# Binding the edge of a sheet: a minibinder for IalB

How do you grip an exposed β-strand whose backbone offers hydrogen bonds while its side chains mix charged and aromatic groups? That is the problem posed by this site on invasion associated locus B (IalB) protein from Rhodobacterales. Our 63-residue minibinder starts with a strand paired along that edge and a helix lying beside it.

Target sequence: MKHLVIGLVWVALSGNWAEAQVSEWGTSGDWHVRIDAAVGNGCYIEKDFESGIRLAFGYLPDLEGGFISAFSADWLERPLDETGNVKFFTSEEKFAGEVEMMVRDGMPGGRAFFNNPAFALEIAKRRSLRVLGPEGGEFEVDLTGSARAIAEMERCQAAQG

Starting binder: RIRYYLSYNGDLDKMTEKRAERMIEHAKEFIEEAEDEENKKYLEAQLQKLEEVLERKRRERRQ

In silico complex, binder last:
């Protein structure tokens, strides 16, 4: 009897812990600044656009890098752990790389990893961003306010220890 | 003048042959398009690193 009770407690704690991985640091204009405990307390900025796209930029401390991610309830779910191609375009840069396909908060999408997080953050500070995702999916977003939000995110990351 | 960059997961031990081949294609495309010499040197260094990873993964598959 004692060993069965211990097993049930473990399952309940694991479930709660997984659901409480992200916390709010603050806001900057329309941008949220959030902390993801699952990746080593990586701070990131995040915005929900009127198009239905949720876009984020930030740190992945456990992987020693940065990321750009995008999700939308309107997109088709692809097999998890599948890696696709992505390109990012600003007025001054072109990036090509990989995107890991994911579902986050019930929304399909993906996350692109950057070995140097400064690359993701430079993209984030531009006025606009055009993204060419897997299977020719394409979108463009206005990043107004992002540079100020990144400054707040840097304060967030410095506080993580 | 546009600058060109590559992005990929930094844990090269986990990179597959297929992913390395795709990243090499990106690197070669950008080397042809880049006009700035420093940018070309960066891209060539990335290409060399990716080619070394691909060769290692192919050797590991053959053992």
């Amino acid at each position: 009897m004692k060993h069965l009770v211990i097993g049930l407690v473990w399952v309940a704690l694991s479930g709660n812990w997984a659901e409480a991985q992200v916390s709010e640091w603050g806001t900057s204009g329309d941008w949220h600044v959030r902390i993801d405990a699952a990746v080593g307390n990586g701070c990131y900025i995040e915005k929900d656009f009127e198009s239905g796209i949720r876009l984020a930029f930030g740190y992945l401390p456990d992987l020693e890098g940065g990321f750009i991610s995008a999700f939308s309830a309107d997109w088709l779910e692809r097999p998890l752990d599948e890696t696709g191609n992505v390109k990012f375009f600003t007025s001054e840069e072109k990036f090509a790389g990989e995107v890991e396909m994911m579902v986050r908060d019930g929304m399909p999408g993906g996350r692109a990893f950057f070995n140097n997080p400064a690359f993701a953050l430079e993209i984030a500070k531009r006025r606009s961003l055009r993204v060419l995702g897997p299977e020719g999916g394409e979108f463009e977003v206005d990043l107004t306010g992002s540079a100020r939000a990144i400054a707040e995110m840097e304060r967030c990351q410095a506080a993580q220890g | 003048r546009i600058r060109y960059y590559l992005s990929y997961n930094g844990d090269l031990d986990k990179m597959t042959e297929k992913r390395a081949e795709r990243m090499i294609e990106h690197a070669k495309e950008f080397i042809e398009e880049a006009e700035d010499e420093e940018n070309k040197k960066y891209l060539e260094a990335q290409l060399q690193k990716l080619e070394e990873v691909l060769e290692r993964k192919r050797r590991e598959r053959r053992q």

Every structure and binding change here is computed, and none is measured in the lab. Each step makes substitutions in the reference, the best binder so far.

## Step 1: Position 19

The binder's helical R19 touches target T83 and forms a salt bridge with E98. Tighter or looser binding after R to M at position 19?

Prediction: Looser. Methionine still touches E98 but loses T83 and the salt bridge, suggesting that the charge pair matters.

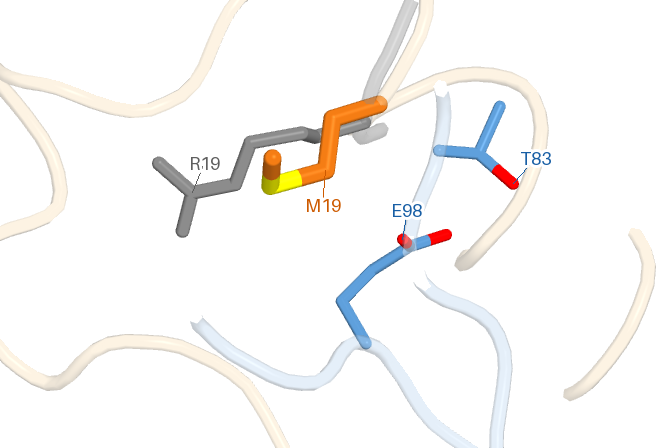
R to M at position 19 near T83 and E98, with the old side chain gray, the new one orange and target residues blue. These views use one predicted model apiece and draw its polar contacts as dashes; some don't hold up in repeat predictions, and the text doesn't count them.

## Step 2: Positions 2 and 8

Binder I2 rests against target E92, E93 and K94; Y8 touches E98 and hydrogen-bonds through its backbone to N115. Do I to K at position 2 and Y to F at position 8 cost us any binding?

Prediction: Yes, binding is lost. The contact with E92 and the bond to N115 disappear, although binder R22 now leans on target N85. Either substitution could be responsible.

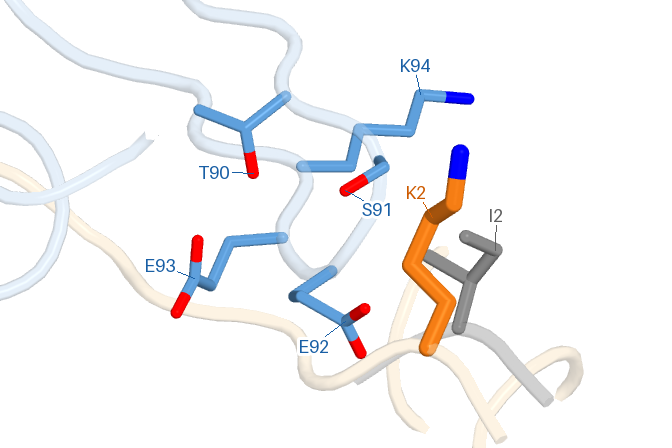
I to K at position 2, beside target E92, E93 and K94.

## Step 3: Positions 7 and 30

Binder S7 pairs with the backbone of target A96 and E98 and touches F114; F30 covers K94, F95 and A96. Would S to D at position 7 with F to E at position 30 change binding?

Prediction: Yes, it is far weaker. No reliable pose emerges. Two new carboxylates against partly nonpolar surface may be costly to desolvate.

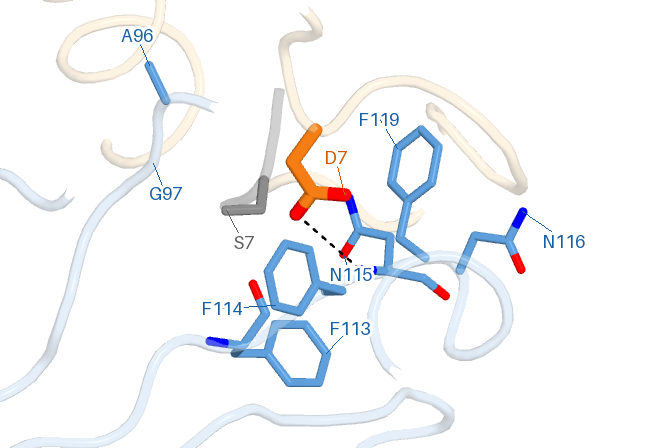
S to D at position 7, near target A96, G97 and F114.

## Step 4: Positions 7 and 8

Binder S7 and Y8 both meet target E98, where the strand becomes a loop. If we make S to T at position 7 and Y to L at position 8, do we lose affinity?

Prediction: Yes, affinity falls sharply. The binder cannot be placed with confidence, so no contacts explain the loss or separate the substitutions.

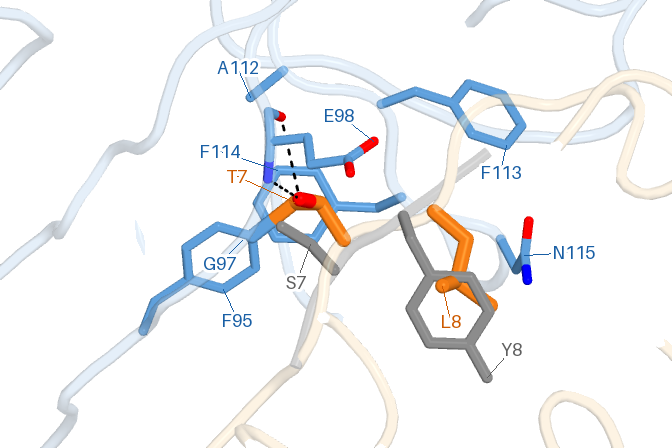
S to T at position 7 and Y to L at position 8, near target E98, F114 and N115.

## Step 5: Position 22

Binder R22 hydrogen-bonds from the helix to target N85. Tighter or looser after R to Y at position 22?

Prediction: Much looser. The pose becomes uncertain; perhaps a rigid ring fits poorly beside N85.

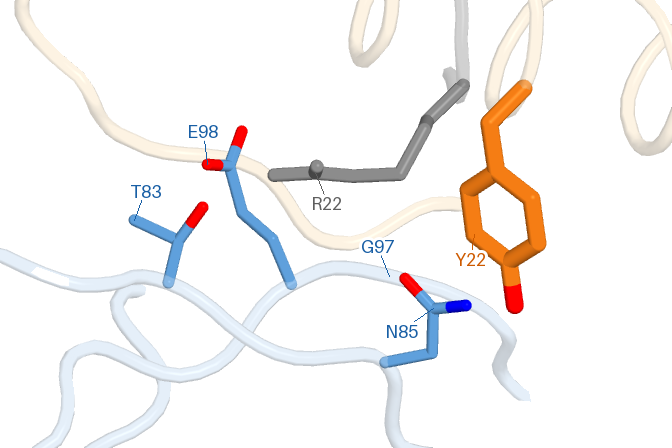
R to Y at position 22, near target T83, N85 and E98.

## Step 6: Position 4

Binder Y4 lies against target K94. Does Y to F at position 4 cost us anything?

Prediction: Yes, binding drops. The ring still meets K94, which gains a salt bridge with binder E33, while binder M23 loses target E98. These shifts do not clearly explain why the hydroxyl matters.

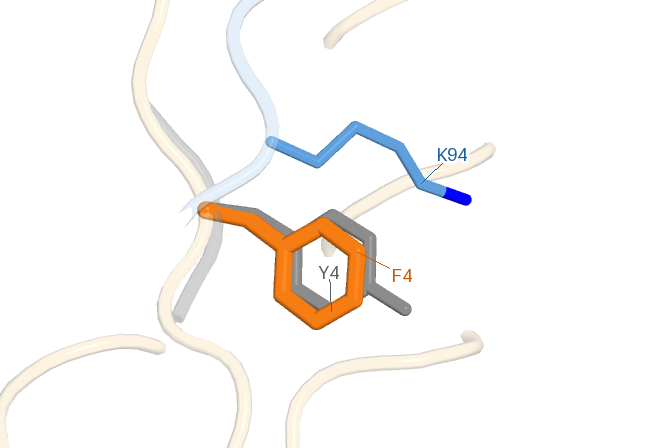
Y to F at position 4, beside target K94.

## Step 7: Positions 22 and 26

Binder R22 and H26 both hydrogen-bond to target N85, and H26 touches A96. Would R to N at position 22 with H to F at position 26 leave the binder binding any differently?

Prediction: Yes, more strongly. N22 only grazes N85, while F26 spreads over N85, A96 and G97. Covering small residues with a nonpolar ring may outweigh the lost hydrogen bonds, though neither substitution is tested alone. Both enter the reference.

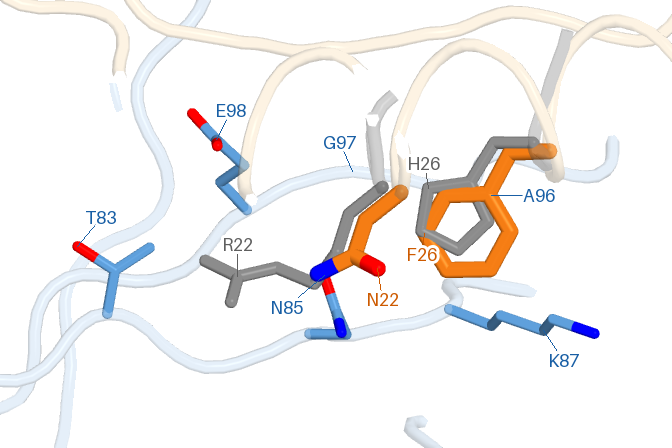
R to N at position 22 and H to F at position 26, near target N85, A96 and G97.

## Step 8: Position 7

Binder S7 pairs with target A96 and E98 and touches F114. If we make S to V at position 7, do we lose affinity?

Prediction: No, we gain it. Valine preserves those interactions and adds target F95. It favors strands and probably fills the space by these aromatics better than serine. V7 joins the reference.

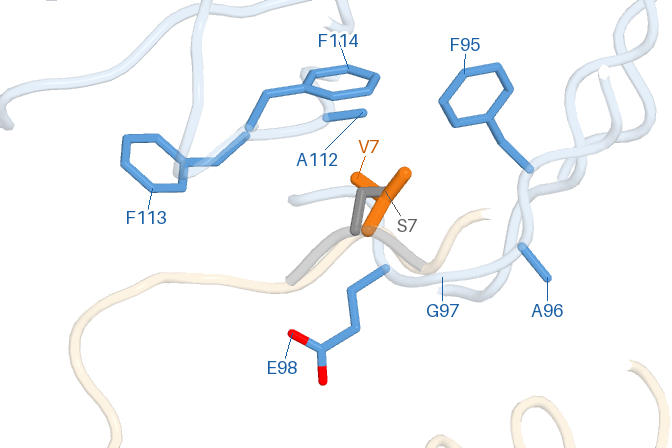
S to V at position 7, near target F95 and F114.

## Step 9: Positions 29 and 30

Binder E29 forms a salt bridge with target K87, and F30 covers K94 through A96. Tighter or looser after E to W at position 29 and F to Y at position 30?

Prediction: Far looser. No dependable complex emerges. Losing the charge pair, adding bulk or burying a hydroxyl could each contribute.

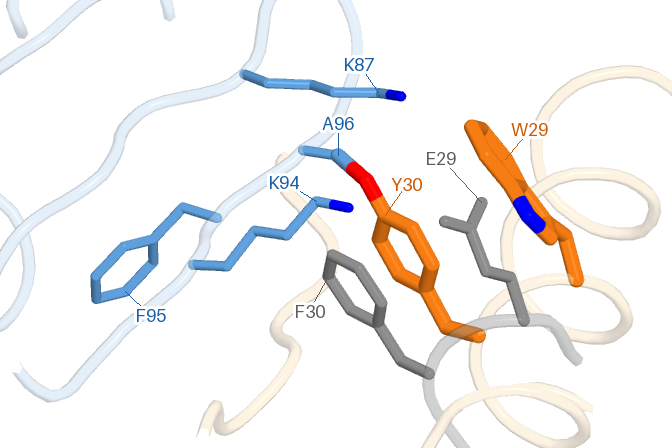
E to W at position 29 and F to Y at position 30, near target K87, K94 and A96.

## Step 10: Positions 8 and 23

Binder Y8 touches target E98, and M23 covers G97 and E98. Do Y to F at position 8 and M to E at position 23 cost us binding?

Prediction: Yes, a great deal. The binder has no convincing placement. A glutamate facing E98 may be repelled, but the missing hydroxyl could also matter.

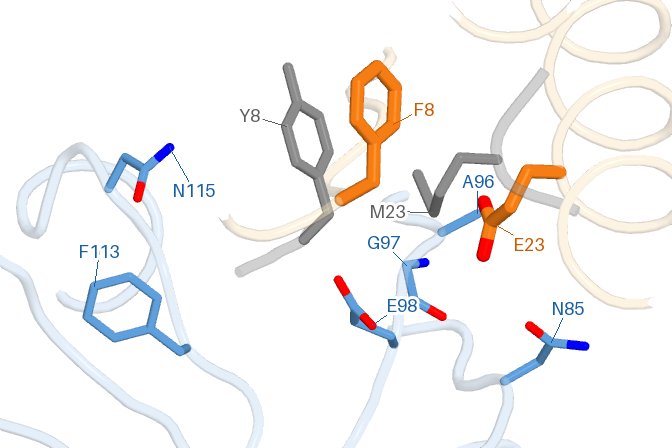
Y to F at position 8 and M to E at position 23, near target G97, E98 and N115.

## Step 11: Position 19

In the present reference, binder R19 still touches target T83 and pairs with E98. Would R to M at position 19 change binding in this setting?

Prediction: Yes, it is much weaker. Methionine touches both residues, but the salt bridge goes and binder Y8 loses E98. Packing alone seems insufficient.

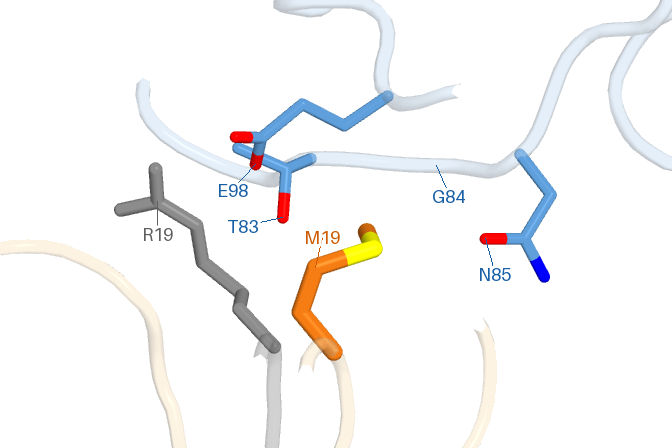
R to M at position 19, near target T83, N85 and E98.

## Step 12: Position 19

Binder R19 reaches target E98 with a long, charged side chain. If we make R to H at position 19, do we lose affinity?

Prediction: Yes, affinity falls steeply. Short and mostly neutral, histidine touches E98 but loses T83 and the salt bridge; binder Y8 also loses E98. New bonds from binder N22 to target N85 and E98, and from binder E33 to target K94, apparently cannot compensate.

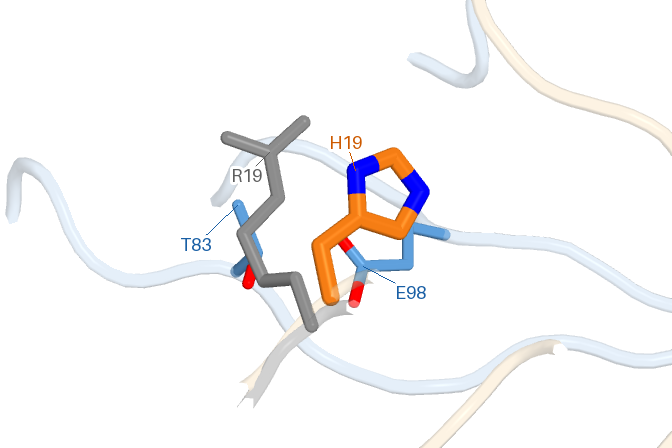
R to H at position 19, beside target T83 and E98.

## Step 13: Positions 3 and 9

Binder R3 pairs through its backbone with target E92 and K94; N9 just brushes E98, F113 and N115. Tighter or looser after R to I at position 3 and N to T at position 9?

Prediction: Much looser. The pairing survives and T9 gains hydrogen bonds to E98, but binder M23 loses E98 and F26 loses target G97. The helix may sit less well, or the charge near E92 may be missed.

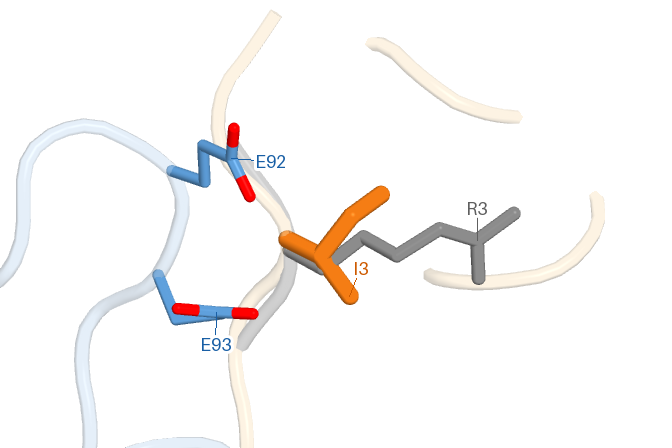
R to I at position 3, beside target E92 and E93.

## Step 14: Position 19

Binder R19 meets target T83 and offers its guanidinium group to E98. Does R to K at position 19 cost us anything?

Prediction: Yes, much binding is lost. Lysine touches only T83, and binder M23 also loses E98. Charge alone seems inadequate without arginine's reach and geometry.

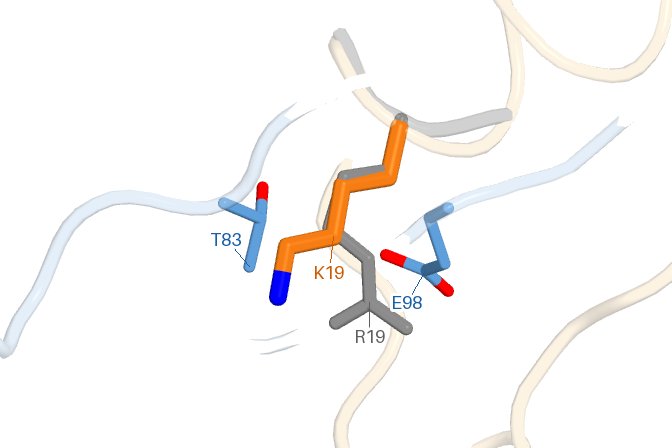
R to K at position 19, beside target T83 and E98.

## Step 15: Positions 5 and 7

Both positions pair with the target's backbone; binder Y5 also touches target E93, F95 and F119, and V7 touches F95 and F114. Would Y to W at position 5 with V to Y at position 7 alter binding?

Prediction: Yes, it is weaker. W5 keeps the same partners, while Y7 hydrogen-bonds to the target's V86 backbone and reaches further, including F88 and A112. Binder M23 loses target E98. The larger rings may strain the fit despite the extra contacts.

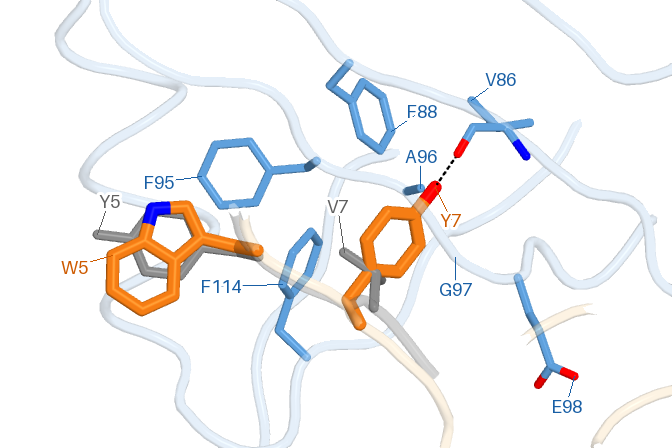
Y to W at position 5 and V to Y at position 7, near target V86, F88, F95 and F114.

## Step 16: Position 23

Binder M23 lies over target G97 and E98. If we make M to H at position 23, do we lose affinity?

Prediction: Yes, affinity drops heavily. Histidine touches the same residues, so the contacts offer no explanation. Flexible, nonpolar methionine may simply fit better.

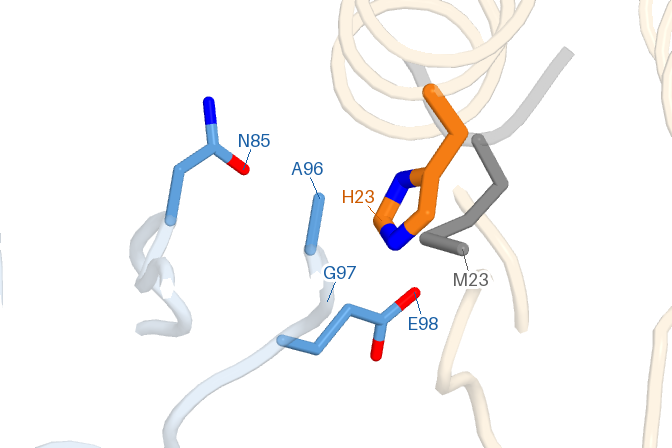
M to H at position 23, near target G97 and E98.

## Step 17: Position 30

Binder F30 spans target K94, F95 and A96. Tighter or looser after F to I at position 30?

Prediction: Far looser. Isoleucine reaches only A96. Salt bridges form elsewhere, but binder R3 loses its backbone bond to target E92, Y5 loses E93 and V7 loses F95. The broad ring probably helps seat the whole interface.

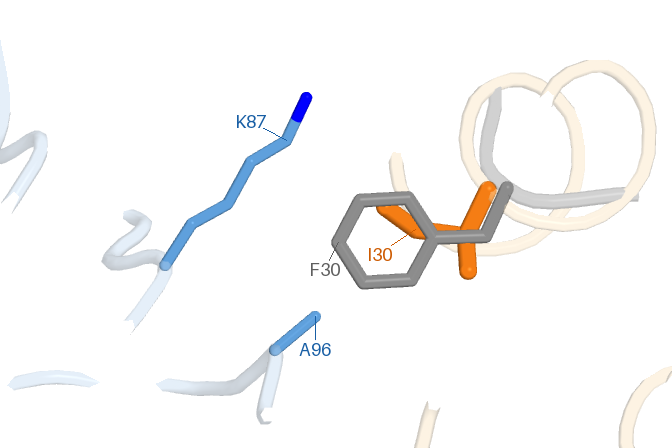
F to I at position 30 near target K87 and A96, with the old binder overlaid on the new pose.

## Step 18: Positions 3 and 7

Binder R3 pairs with target E92 and K94; V7 pairs with A96 and E98 and touches F95 and F114. Do R to K at position 3 and V to Q at position 7 cost us binding?

Prediction: No, we gain binding. Both keep their backbone pairing. Q7 gives up F95, touches G97 and F114, and adds hydrogen bonds to the backbone of E98 and F113. Its amide plausibly helps, though K3 may contribute. Both enter the reference.

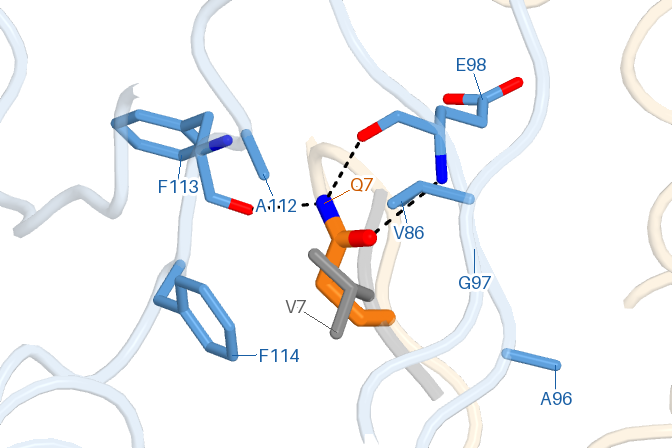
V to Q at position 7, near target G97, E98, F113 and F114.

## What this target wants

The best design carries K3, Q7, N22 and F26, and is predicted to bind far better than the start.

Final binder: RIKYYLQYNGDLDKMTEKRAENMIEFAKEFIEEAEDEENKKYLEAQLQKLEEVLERKRRERRQ

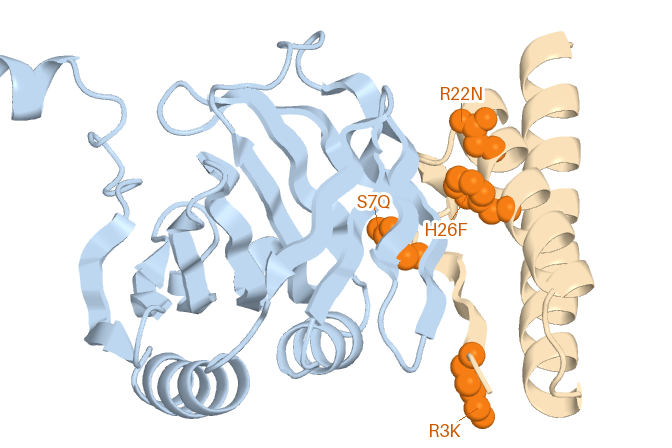
The final complex, with the target pale blue, the binder pale orange and side chains that differ from the start as orange spheres.

The predictions favor a binder strand that pairs through positions 3, 5 and 7 with target E92, K94, A96 and E98. They favor tyrosine at position 4 and, at position 7, either valine for packing or glutamine to reach backbone groups. The best design also keeps Y5 against the target's aromatics, Y8 against E98 and a positive charge at position 3, though these are never varied alone.

On the binder's helix, they favor arginine at position 19 for target E98, methionine at 23, and phenylalanine at 26 and 30 over the target strand, with the benefit at 26 seen only alongside N22. Binder E29 retains its salt bridge to target K87.

They argue against replacing binder R19, even with lysine, and against tyrosine at 22, histidine at 23 or isoleucine at 30. With less certainty, they discourage acids at 7, 23 and 30, and enlarging 5 and 7 together. Extra contacts alone do not ensure better predicted binding.